The target is a bacterial TfoX N-terminal domain-containing protein: MKPNLKNKYLEKIQGIVFDARPRLSSSSHQLEFKNCFGAVAGYLDNQIFITCGKFGLALRLPPKSLDKLFEQRGVKTLKYFKNGHIKKEYAVIPKYLLEDKIGFKKLIDKSILFAKK

The starting binder is a nanobody (VHH): DVQLVESGGGLVQPGGSLRLSCAASGRISSTSVFGWFRQAPGKAREFVVAINSEGNTADAVSLEGRFTISRDNAKNTVYLQINSLRPEDTAVYYCASSVNIDFDPLFKADGYDYWGQGTLVTVSS

Structure prediction before any mutation:
């Protein structure tokens, strides 16, 4: 059974990453996706940078980028479980920001750079 | 306090299948996550699969679905079904457990509080 055919979040996150960085999968960096209890997380060189699930789509970002991002309408903190802890390094990106192709590409680039540190 | 005891390891031929069991006892939380790790000779302990209390699983896509975790809550037992065995699957397999674990800690041995003694799986070359 092919996991990507049955996991809508895997298809979504792969499409988002490909649209923003089409050559990332062929780069010298190891791009990998892992299933986590129905959600999916994207890793670059074993460091998580993006995740997608019932909560929407979230990026792992440095504190300065998060501070600015949380000033924008609809940006939310990430909780993996309803009763779980807030994941401090993450922001859930609202649909209108995902659709801002230029702005989102800048955000995902910051997330990728943060994962390399 | 949680105690984990693995069983079912042994010698198998390439292409074969094996089912490992992990019997859990003690104070088992309703939010417990159980995982399987493996350690080949000379290598670090490696994440294989995990299952949460709701029956949802976590795995790496690169493992090609050959490893299937399941749990029987009535028996407090977790199973690892290994199919299409290859010589590189030879390792000591460990059952592990923790509570309230997510992404990064989920895939790392350091994220788990309780461990079994391990069971050896040998795939003949």
């Amino acid at each position: 059974m092919k996991p990507n055919l049955k996991n809508k979040y895997l298809e979504k996150i792969q499409g988002i990453v490909f649209d923003a960085r089409p050559r990332l999968s062929s780069s010298s960096h190891q791009l990998e996706f892992k299933n986590c209890f129905g959600a999916v997380a994207g890793y670059l060189d074993n460091q998580i940078f993006i995740t997608c699930g019932k909560f929407g789509l979230a990026l792992r970002l440095p504190p300065k980028s998060l501070d600015k991002l949380f000033e924008q309408r609809g940006v939310k903190t990430l909780k993996y479980f309803k009763n779980g802890h807030i994941k401090k390094e993450y922001a859930v990106i609202p649909k209108y920001l995902l659709e801002d192709k230029i702005g989102f590409k800048k955000l995902i680039d910051k997330s990728i750079l943060f994962a390399k540190k | 306090d949680v105690q984990l005891v693995e069983s079912g390891g042994g010698l198998v031929q390439p292409g074969g299948s094996l089912r490992l069991s992990c019997a859990a006892s003690g104070r088992i939380s309703s939010t417990s996550v159980f995982g399987w790790f493996r350690q080949a000779p000379g290598k670090a302990r490696e994440f294989v699969v995990a299952i949460n209390s709701e029956g949802n699983t976590a795995d790496a896509v690169s493992l090609e679905g050959r490893f299937t975790i399941s749990r029987d809550n009535a028996k407090n037992t977790v199973y690892l079904q290994i199919n299409s065995l290859r010589p590189e699957d030879t390792a000591v397999y460990y059952c592990a457990s923790s509570v309230n674990i997510d992404f990064d800690p989920l895939f790392k041995a350091d994220g788990y509080d309780y461990w079994g003694q391990g069971t050896l799986v040998t795939v003949s070359s």

The site spans several target strands, carrying K34, C36, Y43 and I48, and loops carrying F37, Y80, H85 and K87. The nanobody's CDR2 gathers around target F37, while CDR3 lies across the strands. Numbering is sequential along each chain and follows no antibody scheme. All structures and changes in binding here are computed, not measured.

Problem: What happens with A58V+D104L, which adds hydrophobic bulk to CDR2 and CDR3?

Solution: The candidate scores far below the starting design. Binder A58 originally rests against target F37, and binder D104 against target I48. Hydrophobic replacements might seem to suit such partners, but no reliable complex is predicted, so the cause stays unclear.

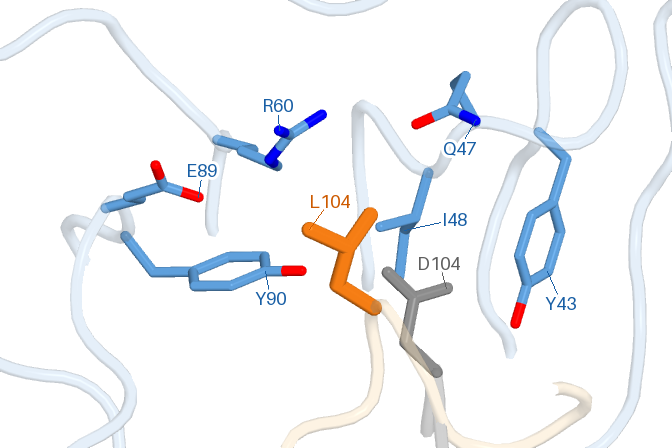
D104L is shown near target Y43, I48 and Y90, with the old side chain gray, the new one orange and the target's residues blue. Here and below, any dashes link polar atoms that lie close in one sampled model; the text follows the consensus of the predictions, so the two can differ.

Problem: How does T57N+D102E+F107D fare?

Solution: It scores far below the start and has no dependable pose. Beforehand, binder T57 makes a backbone hydrogen bond with target F37, D102 forms a salt bridge with target K87, and F107 lies against target K34, C36 and Y43. Replacing that ring with a charge is a plausible cost.

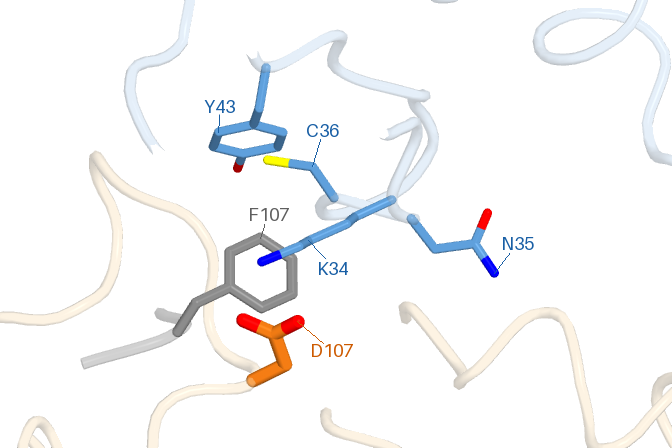
F107D is shown with target K34, C36 and Y43.

Problem: What do the small polar replacements N52T+T57S do in CDR2?

Solution: They put the candidate far below the start. Both original residues meet target F37, N52 by packing and T57 through its backbone. The new complex is too uncertain to explain why such mild edits cost so much.

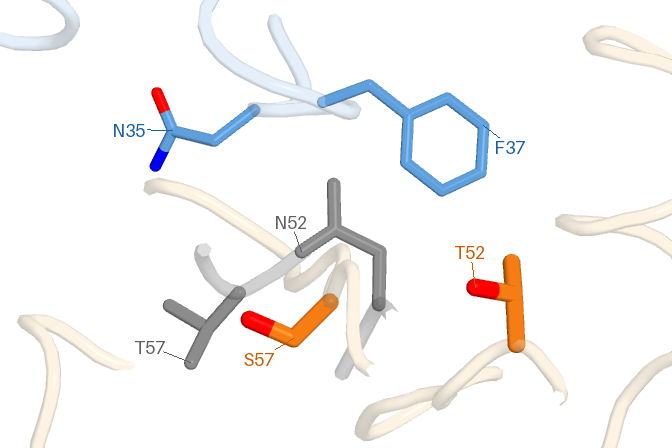
N52T+T57S is shown beside target N35 and F37.

Problem: What comes of enlarging two CDR3 neighbours with L106F+F107Y?

Solution: This also scores far below the start. Binder L106 covers target C36 and F37, and binder F107 shares the C36 contact. The fit may leave little room for extra atoms, although no trustworthy pose is available to show this.

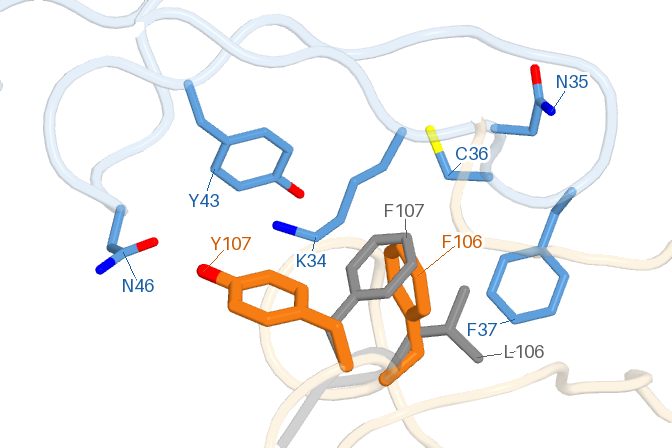
L106F+F107Y is shown with target K34, C36, F37 and Y43.

Problem: How does the more positively charged N56K+D59G+K108R compare?

Solution: It scores far above the start and becomes the best design so far. In CDR2, K56 keeps the contact with target F37 despite the like charge of target K54 nearby, and G59 keeps the backbone hydrogen bond with target N35. In CDR3, R108 grazes target N46 and Q47, where lysine had no lasting contact. The pose shifts, bringing hydrogen bonds from the binder's N100 backbone to target K87 and from binder D102 to target Y90. This repositioning may explain the gain.

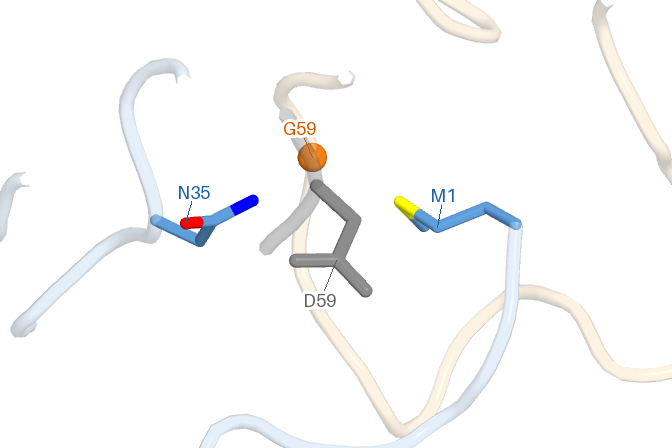
D59G is shown near target M1 and N35.

Problem: What follows from adding T31D+A58S, in CDR1 and CDR2?

Solution: The candidate scores above the best design so far, and both edits are carried forward. Binder S58 still lies against target F37, and its hydroxyl bonds to the backbone of target N35 and F37, which alanine's methyl cannot do. Position 31 trades packing against target F81 for a light touch on H85. Binder T57 loses its backbone bonds, but N100 and I101 gain hydrogen bonds to target K87, and F103 gains one to target Y80. The new bonds plausibly outweigh the losses.

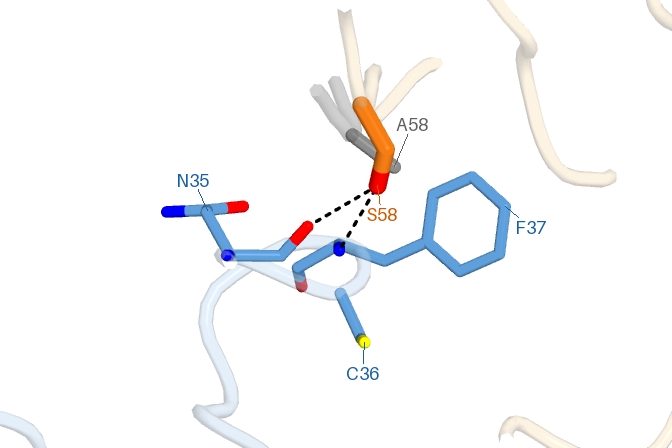
A58S is shown with target N35, C36 and F37.

Problem: What if S58A+A109P restores the alanine and puts a proline in CDR3?

Solution: It scores below the best design so far. Binder A58 keeps touching target F37 but lacks serine's hydrogen bonds, although T57 recovers its backbone bond to that residue. Position 109 makes no steady contact either way. This supports a role for the hydroxyl, though proline could also alter the loop.

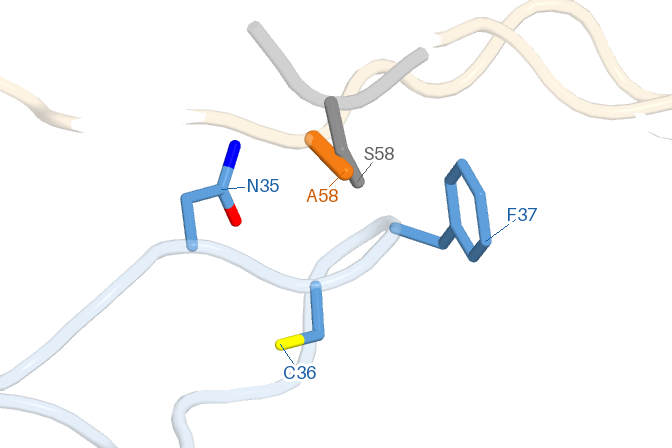
S58A is shown beside target N35, C36 and F37.

Problem: Where does S58Y+F103Y+R108L land?

Solution: It lands far below the best design so far, without a reliable pose. The edits replace binder S58 and R108, which both bond to target backbone, the latter at N46. They also add a hydroxyl to binder F103, which nestles among target C36, F37, A39, F55 and Y80. Crowding and lost hydrogen bonds are both possible causes.

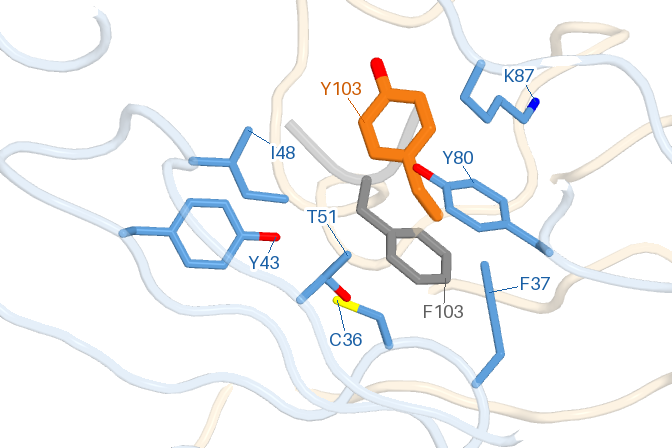
F103Y is laid onto the earlier design's pose, among target C36, F37, Y43 and Y80.

Problem: What is the effect of F103I+R108H in CDR3?

Solution: The pair scores far below the best design so far. Binder I103 reaches target C36 and Y80 but no longer F37, A39 or F55, and H108 loses the bond to target N46. The pose shifts, and new contacts, including a salt bridge from binder D102 to target K87, apparently fail to compensate. Isoleucine probably underfills the space the ring occupies.

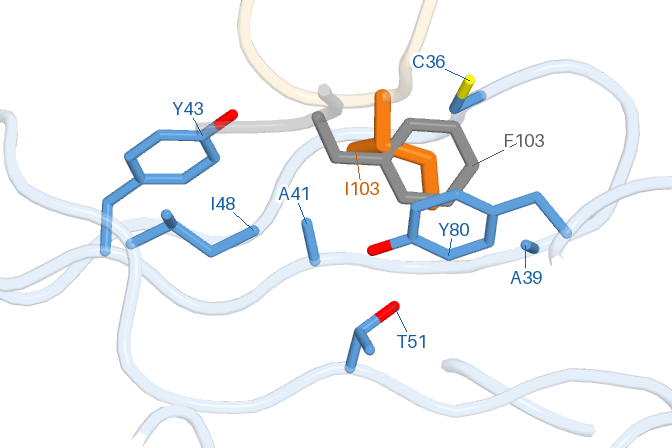
F103I is shown with target C36, A39, Y43 and Y80.

Problem: How do two serines, A50S+F107S, affect the design?

Solution: The result is far below the best design so far, and its binding mode is unresolved. Binder A50 had touched target F37, while F107 covered target K34, C36 and Y43. Serine probably supplies too little nonpolar surface at one or both places.

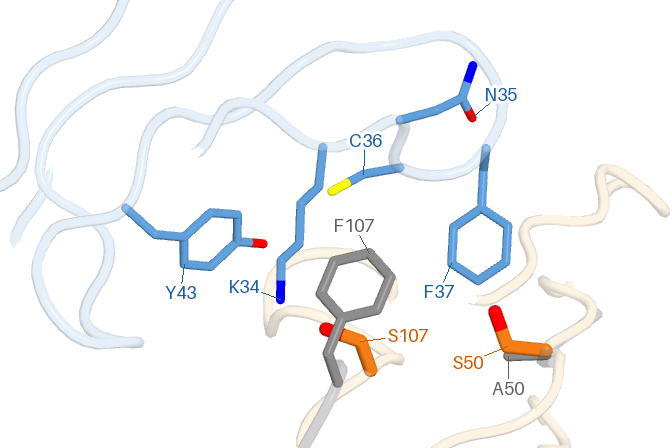
A50S+F107S is overlaid on the earlier design's pose, near target K34, C36, F37 and Y43.

Problem: What about D31N+N100Y, in CDR1 and CDR3?

Solution: This candidate scores far below the best design so far. Binder N31 loses the light touch on target H85. Binder Y100 still lies against H85 but lacks asparagine's hydrogen bond to target K87, and bonds to target Y90 and N46 also vanish. Packing alone seems a poor substitute for this polar network.

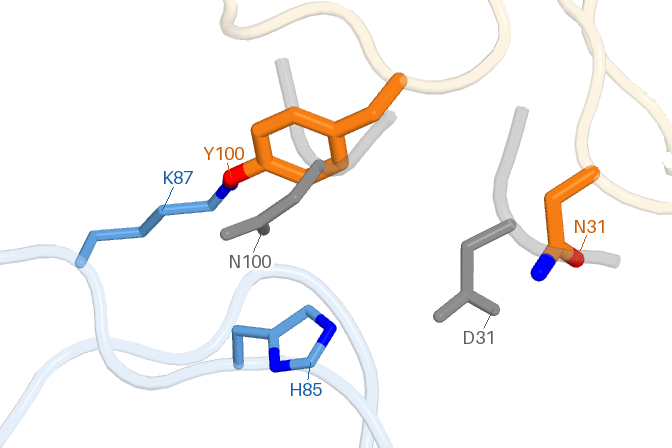
D31N+N100Y is shown with target H85 and K87.

Problem: What happens when D31S+R108Q removes two charges?

Solution: The design falls far below the best so far. Binder S31 no longer reaches target H85, and Q108 only brushes target N46, whose backbone arginine had bonded. Binder I101 and F103 also lose backbone bonds to target K87 and Y80, respectively, suggesting that peripheral edits can disturb the centre.

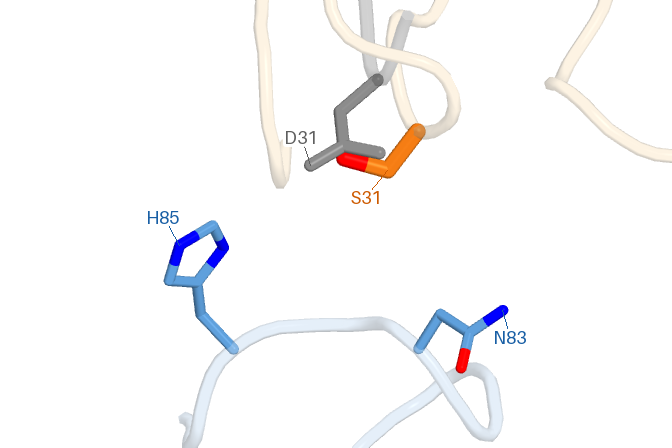
D31S is shown near target N83 and H85.

Problem: How does G59D+D104G, with an aspartate returned to CDR2 and one removed from CDR3, turn out?

Solution: It scores above the best design so far and takes its place. Position 59 has no lasting target contact before or after. Binder D104 had packed against target I48 and bonded to its backbone, whereas G104 only skims target Y43, I48 and Y90. These contacts do not explain the gain. Glycine may ease the loop's turn or avoid the cost of partly burying a charge.

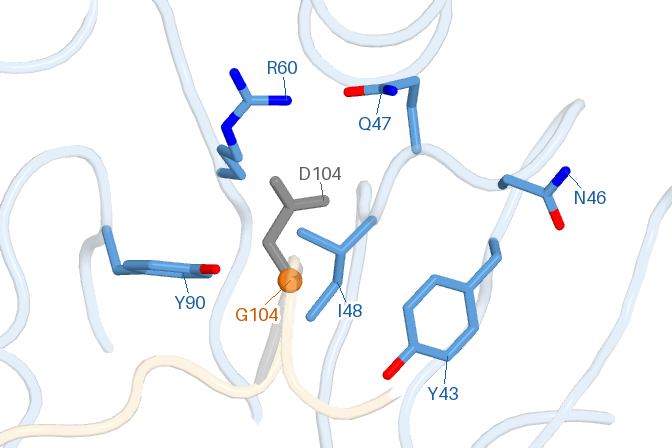
D104G is shown with target Y43, I48 and Y90.

Problem: What does A50R+S58N do in CDR2?

Solution: It scores far below the best design so far, with no convincing pose. Binder A50 and S58 are small residues pressed against target F37. Arginine may not fit there, and asparagine may be unable to reproduce serine's bonds to the target backbone.

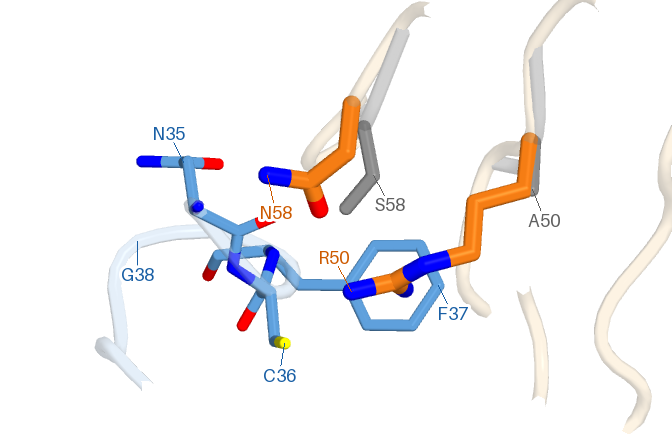
A50R+S58N is placed on the earlier design's pose, beside target N35, C36, F37 and G38.

Problem: Where does the CDR3 pair N100L+G104H rank?

Solution: Its score is far below that of the best design so far. Binder H104 gains packing against target Q47 and I48, but L100 gives up contact with target H85 and the hydrogen bond to K87. Binder R108 also loses its bond to target N46. The polar losses plausibly outweigh the added packing.

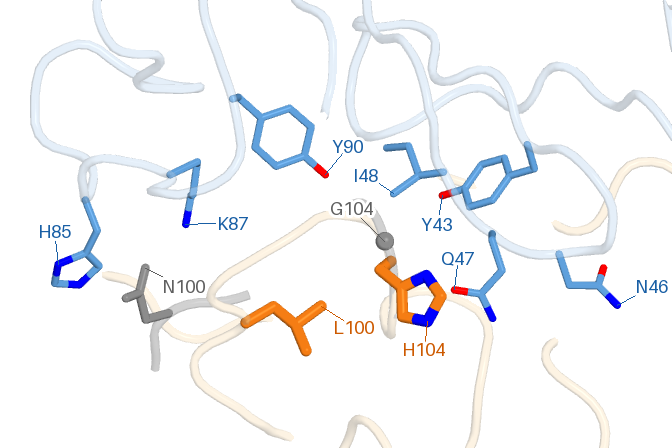
N100L+G104H is shown with target Q47, I48, H85 and K87.

Problem: What results from N52Q+F103D, in CDR2 and CDR3?

Solution: The candidate scores far below the best design so far and cannot be placed reliably. Glutamine lengthens a side chain that sits against target F37. Aspartate puts a charge where binder F103 fills a largely hydrophobic pocket, probably the greater cost.

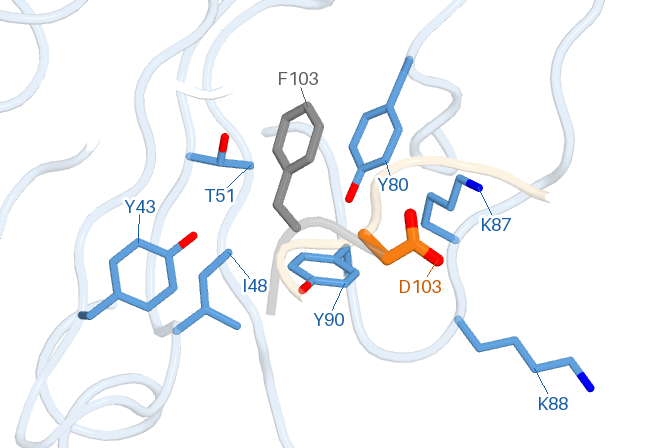
F103D is superimposed on the earlier design's pose, near target Y43, I48, T51 and Y80.

Problem: How does S30I+S58M+N100H, with one edit in each CDR, perform?

Solution: It comes in far below the best design so far, and its pose is uncertain. Binder S30 had only grazed target F81 and N83, whereas S58 bonded to the backbone of target N35 and F37, and N100 to target K87. Disturbing those bonds is a reasonable explanation.

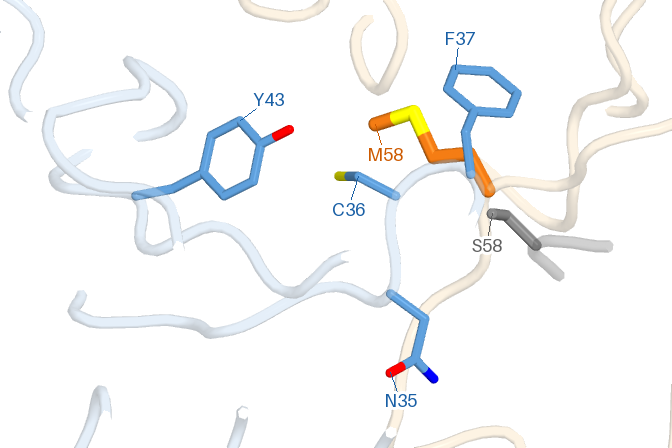
S58M is shown with target N35, C36, F37 and Y43.

The best design overall carries T31D+N56K+A58S+D104G+K108R, with position 59 back at its original aspartate. It scores far above the start, and its interface is predicted with confidence.

Its sequence is: DVQLVESGGGLVQPGGSLRLSCAASGRISSDSVFGWFRQAPGKAREFVVAINSEGKTSDAVSLEGRFTISRDNAKNTVYLQINSLRPEDTAVYYCASSVNIDFGPLFRADGYDYWGQGTLVTVSS

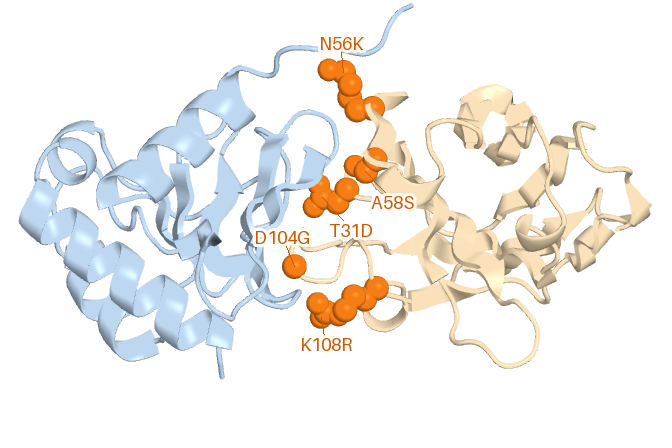
The whole final complex is shown with the target pale blue, the binder pale orange and the side chains that differ from the start as orange spheres.

Because every candidate combines edits, the preferences at single positions are inferences. The predictions favor a hydrophobic CDR3 centre, with F103 among target C36, F37, A39, F55 and Y80, L106 over target C36 and F37, and F107 against target K34, C36 and Y43. Around target F37 they favor close packing by binder V33, A50, N52 and K56, with a small hydroxyl at 58 to bond to the target backbone.

At the rim they favor polar partners: binder D31 for target H85, which it hydrogen-bonds in the final model, N100 for target K87, D102 for target Y90, and R108 for the backbone of target N46. Glycine appears to suit position 104. They disfavor shrinking the two phenylalanines or making them polar, adding bulk at 50 or 58, and exchanging the hydrogen bond at 100 for hydrophobic surface.